Engineer: The target is a DUF2384 domain-containing protein from Legionella, possibly just one domain of it: MQTNIRSLQSIPDEVVWKSLTNLVERFDLKESEARILMGDMPRSTYTSHKAKLNRDQKERVSYLLGIYKSLRILFEDGEQARTWINRKNDLPPFKGLTPKEYMLEGGMVRLADVRKFLDFWRGY

The starting nanobody, numbered sequentially along its chain, is: DVQLQESGGGLVQAGGSLRLSCAASGSISSFRVTGWWRQAPGKEREFVARITRDGNIALADSVKGRFTISIDSAENTLALQMNRLKPEDTAVYYCFAIGSGEYWGQGTQVTVSS

Co-folded model of the target and the binder:
């Protein structure tokens, strides 16, 4: 929704950093992977956890959070939800990649593709 | 452990109908999502239809108006009614479910001759 995207700028950077930190833990992401998913965030920016975040970075966290929430709705077992991005998936758009690999190889469109895939399974 | 088993596949002439069924070792209505995917020779597996526990239905554009997905609670099965079949519907049809995890059946062959 356009209103949600534009209101992302009003969310304090601290809240977005906390969300990212939680997502990294939940998905067991490596630092390098997290930085790539954030649009090739510089290491010094990432390790600070207090740098100002631009719209693109906040949007990426929003997609990742939506992906996590969708997985928790779909899977009763939290471990199945958290590990889904690491399981090879033959379905489009993944075509044999894990969802994590799929997201790491592309830009924000790939994050949106994964979220769309999961939102479709939820029935929205 | 959850097991899914498809039945109802076979050979049918174009324009004909088939009804696929998917039985589960547990209650079919307890899954959050159930549905069907298919894979034609040399092609990627593609979405056909799904139904959520609360009754929300989605169908692939290529099958809308011809296929109907439903849950039969009395028989404890997921069904796919396939009408006006075309040769391009020829594929292995897989039952799919999401509950505690992801579950797949072994598939049933549907062949539509011209």
């Amino acid at each position: 929704m356009q209103t949600n995207i534009r209101s992302l700028q009003s969310i304090p950077d601290e809240v977005v950093w906390k969300s990212l930190t939680n997502l990294v833990e939940r998905f067991d992401l490596k630092e390098s992977e997290a930085r790539i998913l954030m649009g090739d965030m510089p290491r010094s920016t990432y390790t600070s956890h207090k740098a100002k975040l631009n719209r693109d970075q906040k949007e990426r966290v929003s997609y990742l959070l939506g992906i996590y929430k969708s997985l928790r709705i779909l899977f009763e077992d939290g471990e199945q939800a958290r590990t889904w991005i690491n399981r090879k998936n033959d379905l489009p758009p993944f075509k044999g990649l894990t969802p994590k690999e799929y997201m790491l190889e592309g830009g924000m469109v790939r994050l949106a593709d994964v979220r769309k895939f999961l939102d479709f399974w939820r029935g929205y | 452990d959850v097991q899914l088993q498809e039945s109802g596949g076979g050979l049918v002439q174009a324009g004909g109908s088939l009804r696929l069924s998917c039985a589960a070792s547990g209650s079919i209505s307890s899954f959050r999502v159930t549905g069907w995917w298919r894979q034609a020779p040399g092609k990627e597996r593609e979405f056909v239809a799904r139904i959520t526990r609360d009754g929300n239905i989605a169908l692939a554009d290529s099958v809308k108006g011809r296929f109907t997905i439903s849950i039969d609670s009395a028989e404890n099965t997921l069904a796919l009614q396939m009408n006006r079949l075309k040769p391009e519907d020829t594929a292995v049809y897989y039952c799919f479910a999401i509950g505690s995890g992801e579950y797949w059946g072994q598939g049933t062959q549907v062949t539509v001759s011209s």

Where do they meet?

Analyst: Mainly at the target's Ile73 to Glu76 and Phe120 to Gly123, with the nanobody's framework also covering target Leu91, Pro92 and Lys95. Every structure and binding change here is a computational prediction, not an observation.

Engineer: How do Phe96→Trp, Gly99→Asp and Ser100→Ala in CDR3 fare?

Analyst: They are predicted to be very harmful, leaving no reliable pose. Phe96 originally rests on target Trp121, and Gly99 hydrogen-bonds to target Glu76, backbone to backbone. Tryptophan may crowd the first contact, or aspartate repel the glutamate.

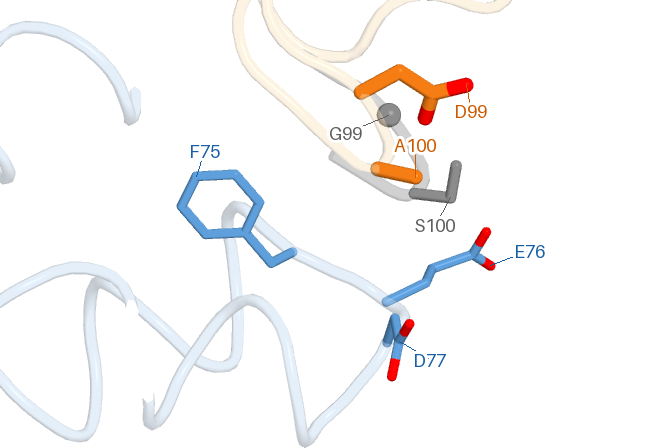
Ser100→Ala and Gly99→Asp near target Phe75, Glu76 and Asp77, with old side chains gray, new ones orange and target residues blue. Throughout, dashed lines are the polar contacts of just the one model drawn; the text follows the consensus of the predictions, so the two can differ.

Engineer: What about Arg50→Met in CDR2 with Gly101→Gln in CDR3?

Analyst: That candidate is far less likely to bind, by the model, and its placement is uncertain. Methionine cannot reproduce Arg50's hydrogen bond to the target's Phe120 backbone, though the second swap could also contribute.

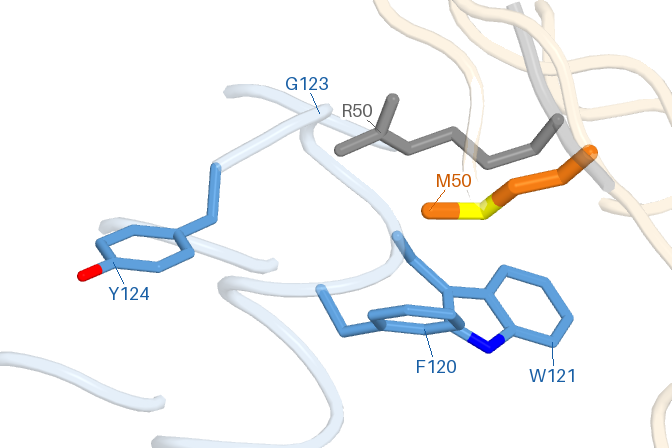
Arg50→Met with target Phe120, Trp121, Gly123 and Tyr124.

Engineer: And Val33→Ile in CDR1 with Gly101→Pro?

Analyst: The pair is expected to reduce affinity sharply, and no dependable complex emerges. Val33 lies against target Trp121, where isoleucine may fit poorly, while proline could constrain CDR3.

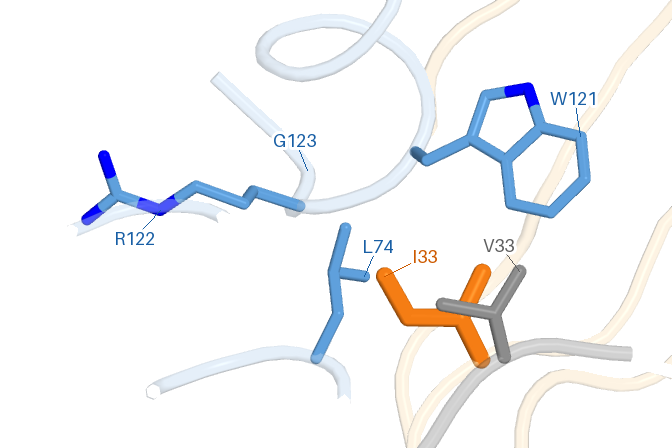
Val33→Ile with target Leu74, Trp121, Arg122 and Gly123.

Engineer: Suppose those CDR3 glycines become polar, with Gly99→Ser and Gly101→Asn.

Analyst: That is predicted to be harmful. Gly99 bonds through its backbone and Gly101 only grazes target Phe75 and Gln80, so without a trustworthy new pose the contacts offer no explanation.

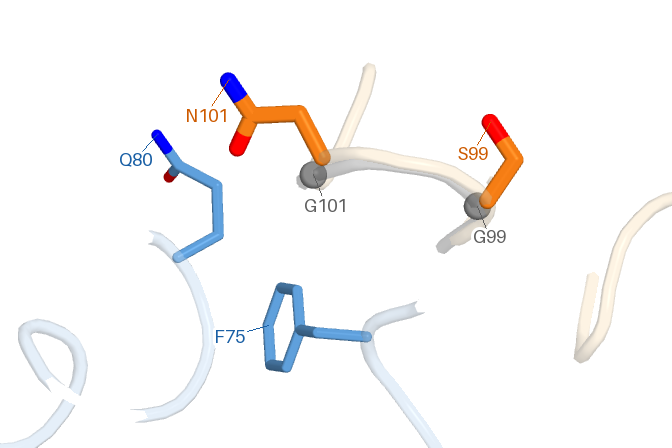
Gly99→Ser and Gly101→Asn with target Phe75 and Gln80.

Engineer: What do Ile57→Thr and Ala58→Leu do in CDR2?

Analyst: They are predicted to be harmless, but no real gain. Position 57 makes no lasting contact either way. Leu58 meets target Phe120 as alanine does, while the binder's Phe47 loses that contact, so packing seems merely redistributed. The starting design remains the running best.

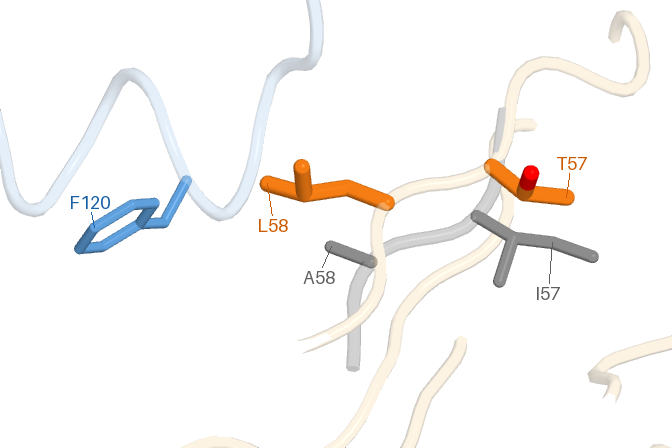
Ala58→Leu and Ile57→Thr with target Phe120.

Engineer: How about Val33→Ala, Arg50→His and Asn56→Arg, across CDR1 and CDR2?

Analyst: Binding is less likely, by the model, with no settled pose. Alanine offers target Trp121 less surface, histidine may not reach the target's Phe120 backbone, and Asn56's hydrogen bond to target Gly123 is at risk. Any could matter.

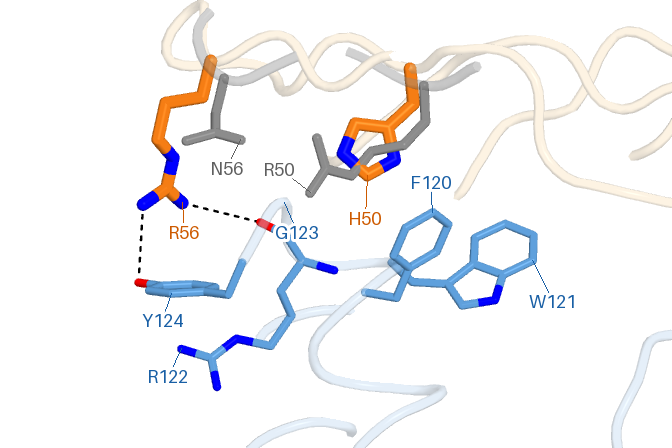
Arg50→His and Asn56→Arg with target Phe120 through Tyr124.

Engineer: And Ser30→Ala in CDR1 with Arg50→Tyr?

Analyst: A large reduction in affinity is expected, and the model cannot place the binder reliably. Ser30 only brushes target Glu76, so suspicion falls on replacing Arg50's flexible hydrogen-bond donor with a rigid ring.

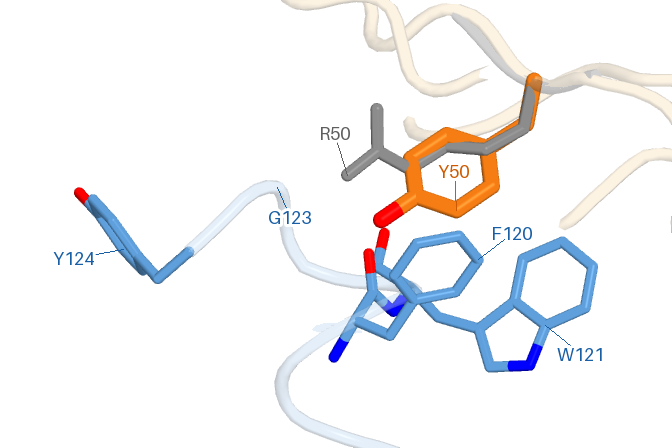
Arg50→Tyr, overlaid on the earlier design's pose, with target Phe120, Trp121, Gly123 and Tyr124.

Engineer: What if each CDR changes, with Arg32→Pro, Arg53→Gln and Gly99→Asn?

Analyst: The set is predicted to be strongly harmful, and the pose becomes doubtful. Proline cannot donate Arg32's hydrogen bond to the target's Ile73 backbone and may distort CDR1. The other swaps, both near target Glu76, could share responsibility.

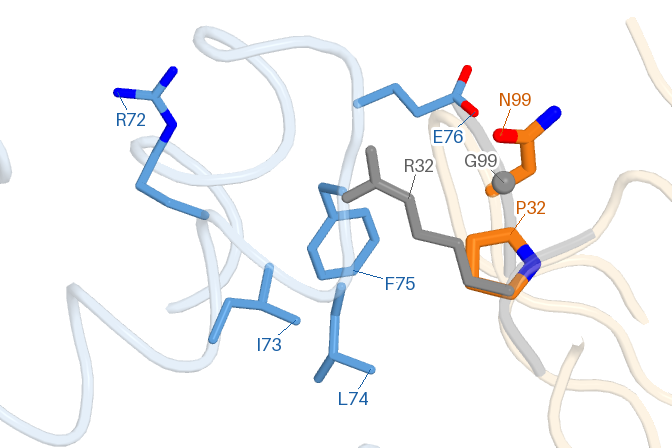
Arg32→Pro and Gly99→Asn with target Arg72 through Glu76.

Engineer: How does Val33→Leu do alongside Ala58→Leu?

Analyst: It is expected to reduce affinity, with no convincing pose. Leu58 is tolerated in the earlier candidate, which suggests that leucine at 33 is a poor replacement for valine against target Trp121.

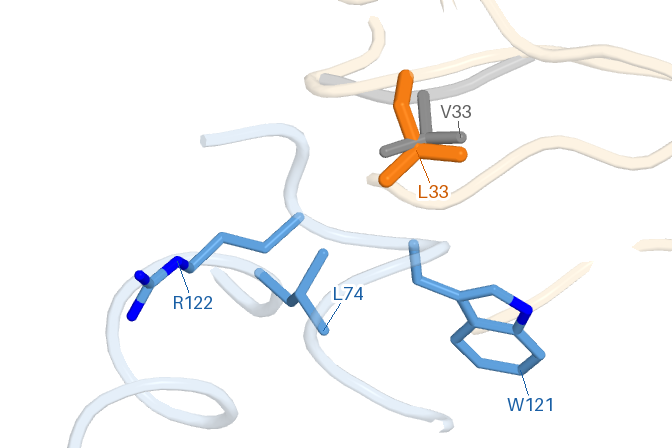
Val33→Leu with target Leu74, Trp121 and Arg122.

Engineer: What comes of Arg32→Tyr with Gly101→Arg?

Analyst: This candidate is more likely to bind, by the model, and becomes the running best. Tyr32 trades the hydrogen bond to target Ile73 for packing against target Ile73, Leu74 and Arg122. Arg101 reaches target Gln80 and Arg87, despite sharing the latter's charge. The added surface plausibly outweighs that repulsion and a few contacts lost elsewhere, though neither swap is isolated.

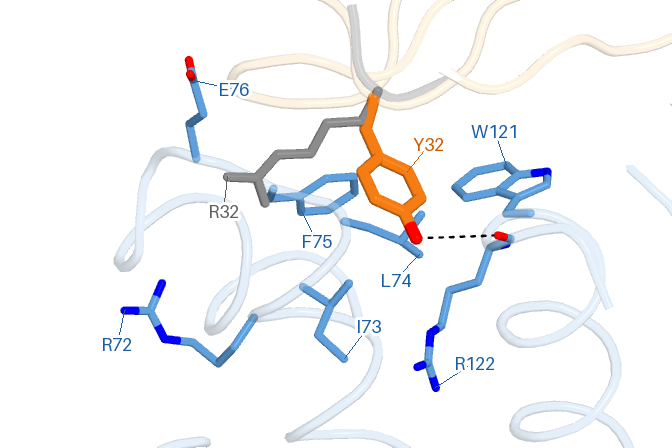
Arg32→Tyr with target Arg72 through Glu76, Trp121 and Arg122.

Engineer: From there, what about the reversal Tyr32→Arg, plus Val33→Gln and, in CDR2, Thr52→Ser?

Analyst: Together they are expected to enhance affinity greatly, giving a new running best that retains Arg101. Val33 hardly touches target Trp121 in the previous design, whereas Gln33 hydrogen-bonds to its backbone. Arg32 keeps only target Leu74, Ser52 has no steady partner, and the binder's Ser100 gains a backbone bond with target Asp77. Glutamine's amide may supply what isoleucine, alanine and leucine cannot, but the credit is shared.

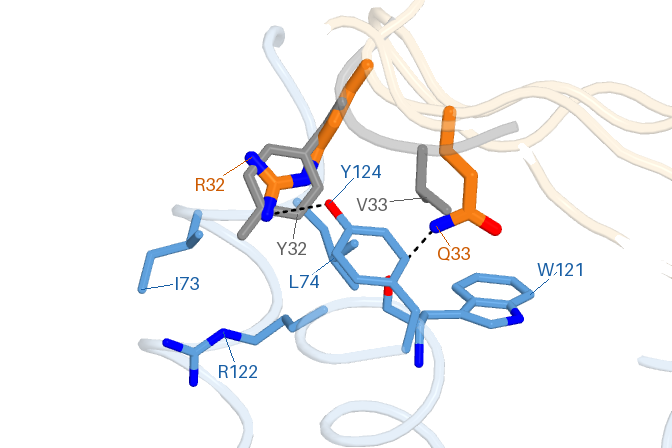
Tyr32→Arg and Val33→Gln with target Ile73, Leu74, Trp121, Arg122 and Tyr124.

Engineer: How do Ile98→Val and Ser100→Thr in CDR3 compare with that?

Analyst: They are predicted to be very harmful. Val98 still touches target Leu74, Phe75 and Trp121, but has one carbon fewer to fill the space. Thr100 leans on target Asp77 without serine's backbone bond. The binder's Phe96 and Trp104 gain contact with target Trp121, so the contacts only partly explain so large a drop.

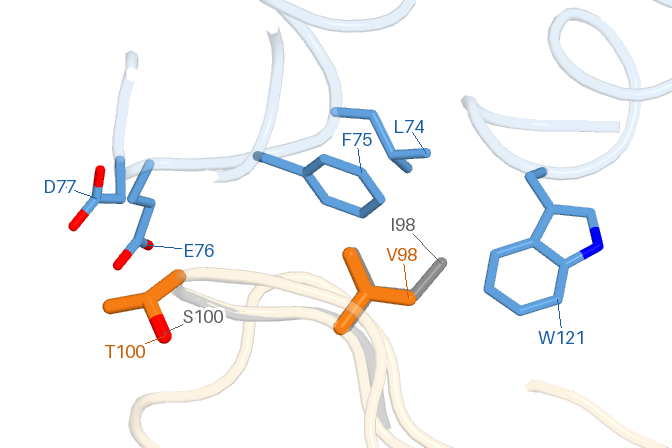
Ile98→Val and Ser100→Thr with target Leu74 through Asp77 and Trp121.

Engineer: And Arg50→Leu with Arg101→Tyr?

Analyst: By the model, binding becomes much less likely, with no credible pose. Tyrosine removes the like charge beside target Arg87, but may not reproduce Arg101's packing there and on target Gln80. Arg50 only skims the target in the running best, so a lost hydrogen bond cannot simply be blamed.

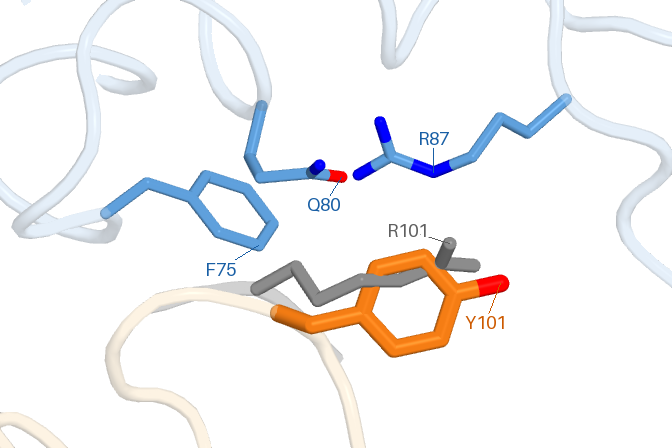
Arg101→Tyr with target Phe75, Gln80 and Arg87.

Engineer: What about Arg32→Tyr again, now with Gly99→Tyr?

Analyst: The pair is predicted to be helpful and joins the running best. Where Arg32 touches only target Leu74, Tyr32 also covers target Ile73 and Arg122 and hydrogen-bonds to the latter's backbone. Tyr99 keeps the backbone bond to target Glu76 and adds packing against it, so glycine is not essential there. These gains apparently outweigh losing the binder's Ser100 bond to target Asp77 and Glu102 contact with target Phe75.

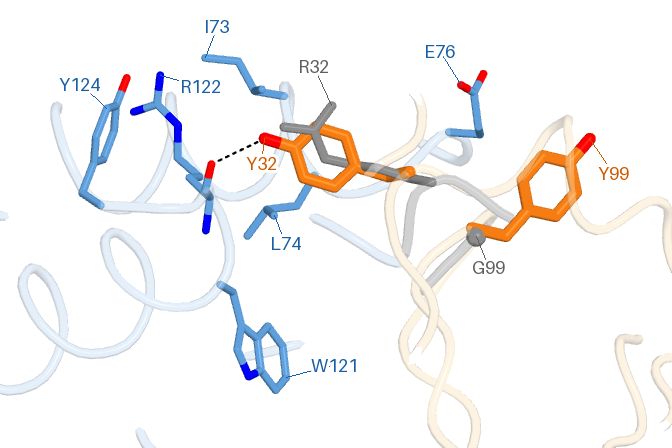
Arg32→Tyr and Gly99→Tyr with target Ile73, Leu74, Glu76, Trp121, Arg122 and Tyr124.

Engineer: What follows from Arg53→Ala, Phe96→Leu and Tyr99→Leu?

Analyst: Affinity is expected to fall steeply, and the binding geometry is unresolved. Alanine removes the salt bridge Arg53 now makes with target Glu76, while the leucines replace rings resting on target Trp121 and Glu76. Their effects cannot be separated.

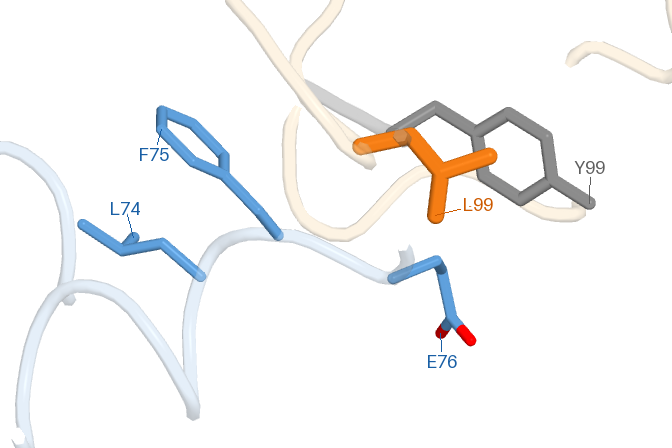
Tyr99→Leu, overlaid on the earlier design's pose, with target Leu74, Phe75 and Glu76.

Engineer: And Tyr32→Phe and Tyr99→Phe, with Glu102→Leu in CDR3?

Analyst: That candidate is far less likely to bind, by the model, and lacks a reliable pose. Both rings survive, but without hydroxyls, probably costing Tyr32's bond to target Arg122. Leucine also forfeits Glu102's salt bridge with target Arg87. Lost polar pairing is a plausible cause.

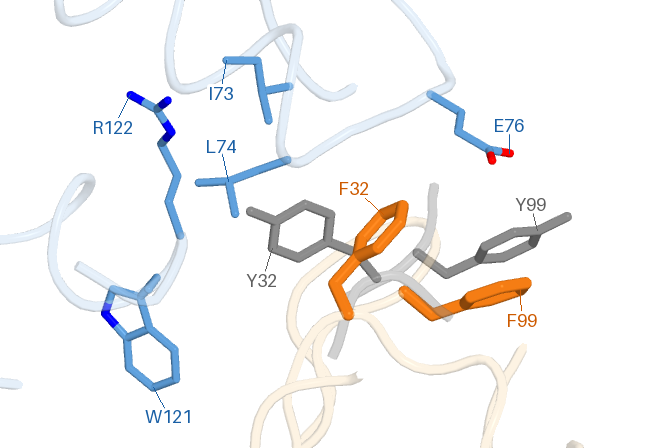
Tyr32→Phe and Tyr99→Phe with target Ile73, Leu74, Glu76, Trp121 and Arg122.

Engineer: Which design is best overall?

Analyst: The one carrying Arg32→Tyr, Val33→Gln, Thr52→Ser, Gly99→Tyr and Gly101→Arg. It has a confidently modelled interface and is far more likely to bind than the start, by the model. Its sequence is: DVQLQESGGGLVQAGGSLRLSCAASGSISSFYQTGWWRQAPGKEREFVARISRDGNIALADSVKGRFTISIDSAENTLALQMNRLKPEDTAVYYCFAIYSREYWGQGTQVTVSS

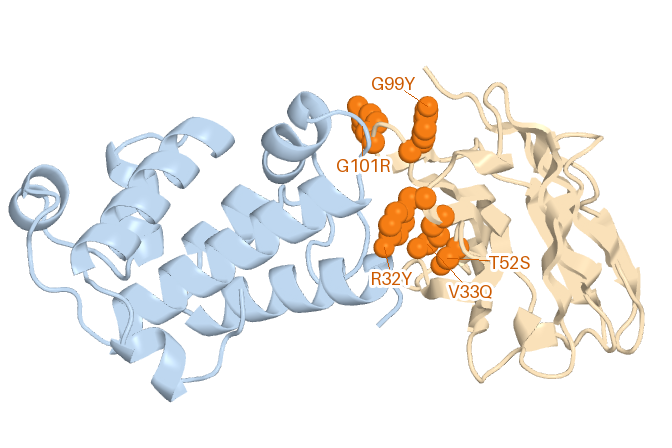
The whole final complex, with the target pale blue, the binder pale orange and side chains that differ from the start as orange spheres.

Engineer: So what does this target want from a binder?

Analyst: The predictions favor a hydrophobic center with polar partners around it. The binder's Ile98 sits against target Leu74, Phe75 and Trp121, with Phe96 also on Trp121. Framework Trp37, Arg45, Phe47 and Trp104 between them cover target Leu91 and Phe120.

The target's backbone at Phe120, Trp121 and Arg122 takes hydrogen bonds, supplied by Arg50, Gln33 and Tyr32 respectively. Tyr32 and Tyr99 add ring packing, and Arg101 adds reach toward target Gln80. Opposite charges pair Arg53 with target Glu76, Glu102 with target Arg87, and Glu44 with target Lys95.

The predictions argue against replacing Arg50, using isoleucine, leucine or alanine at 33, changing Phe96, shortening Ile98, or stripping the hydroxyls and salt bridges. Because every candidate combines swaps, these cautions are firmer for the combinations than for any single residue.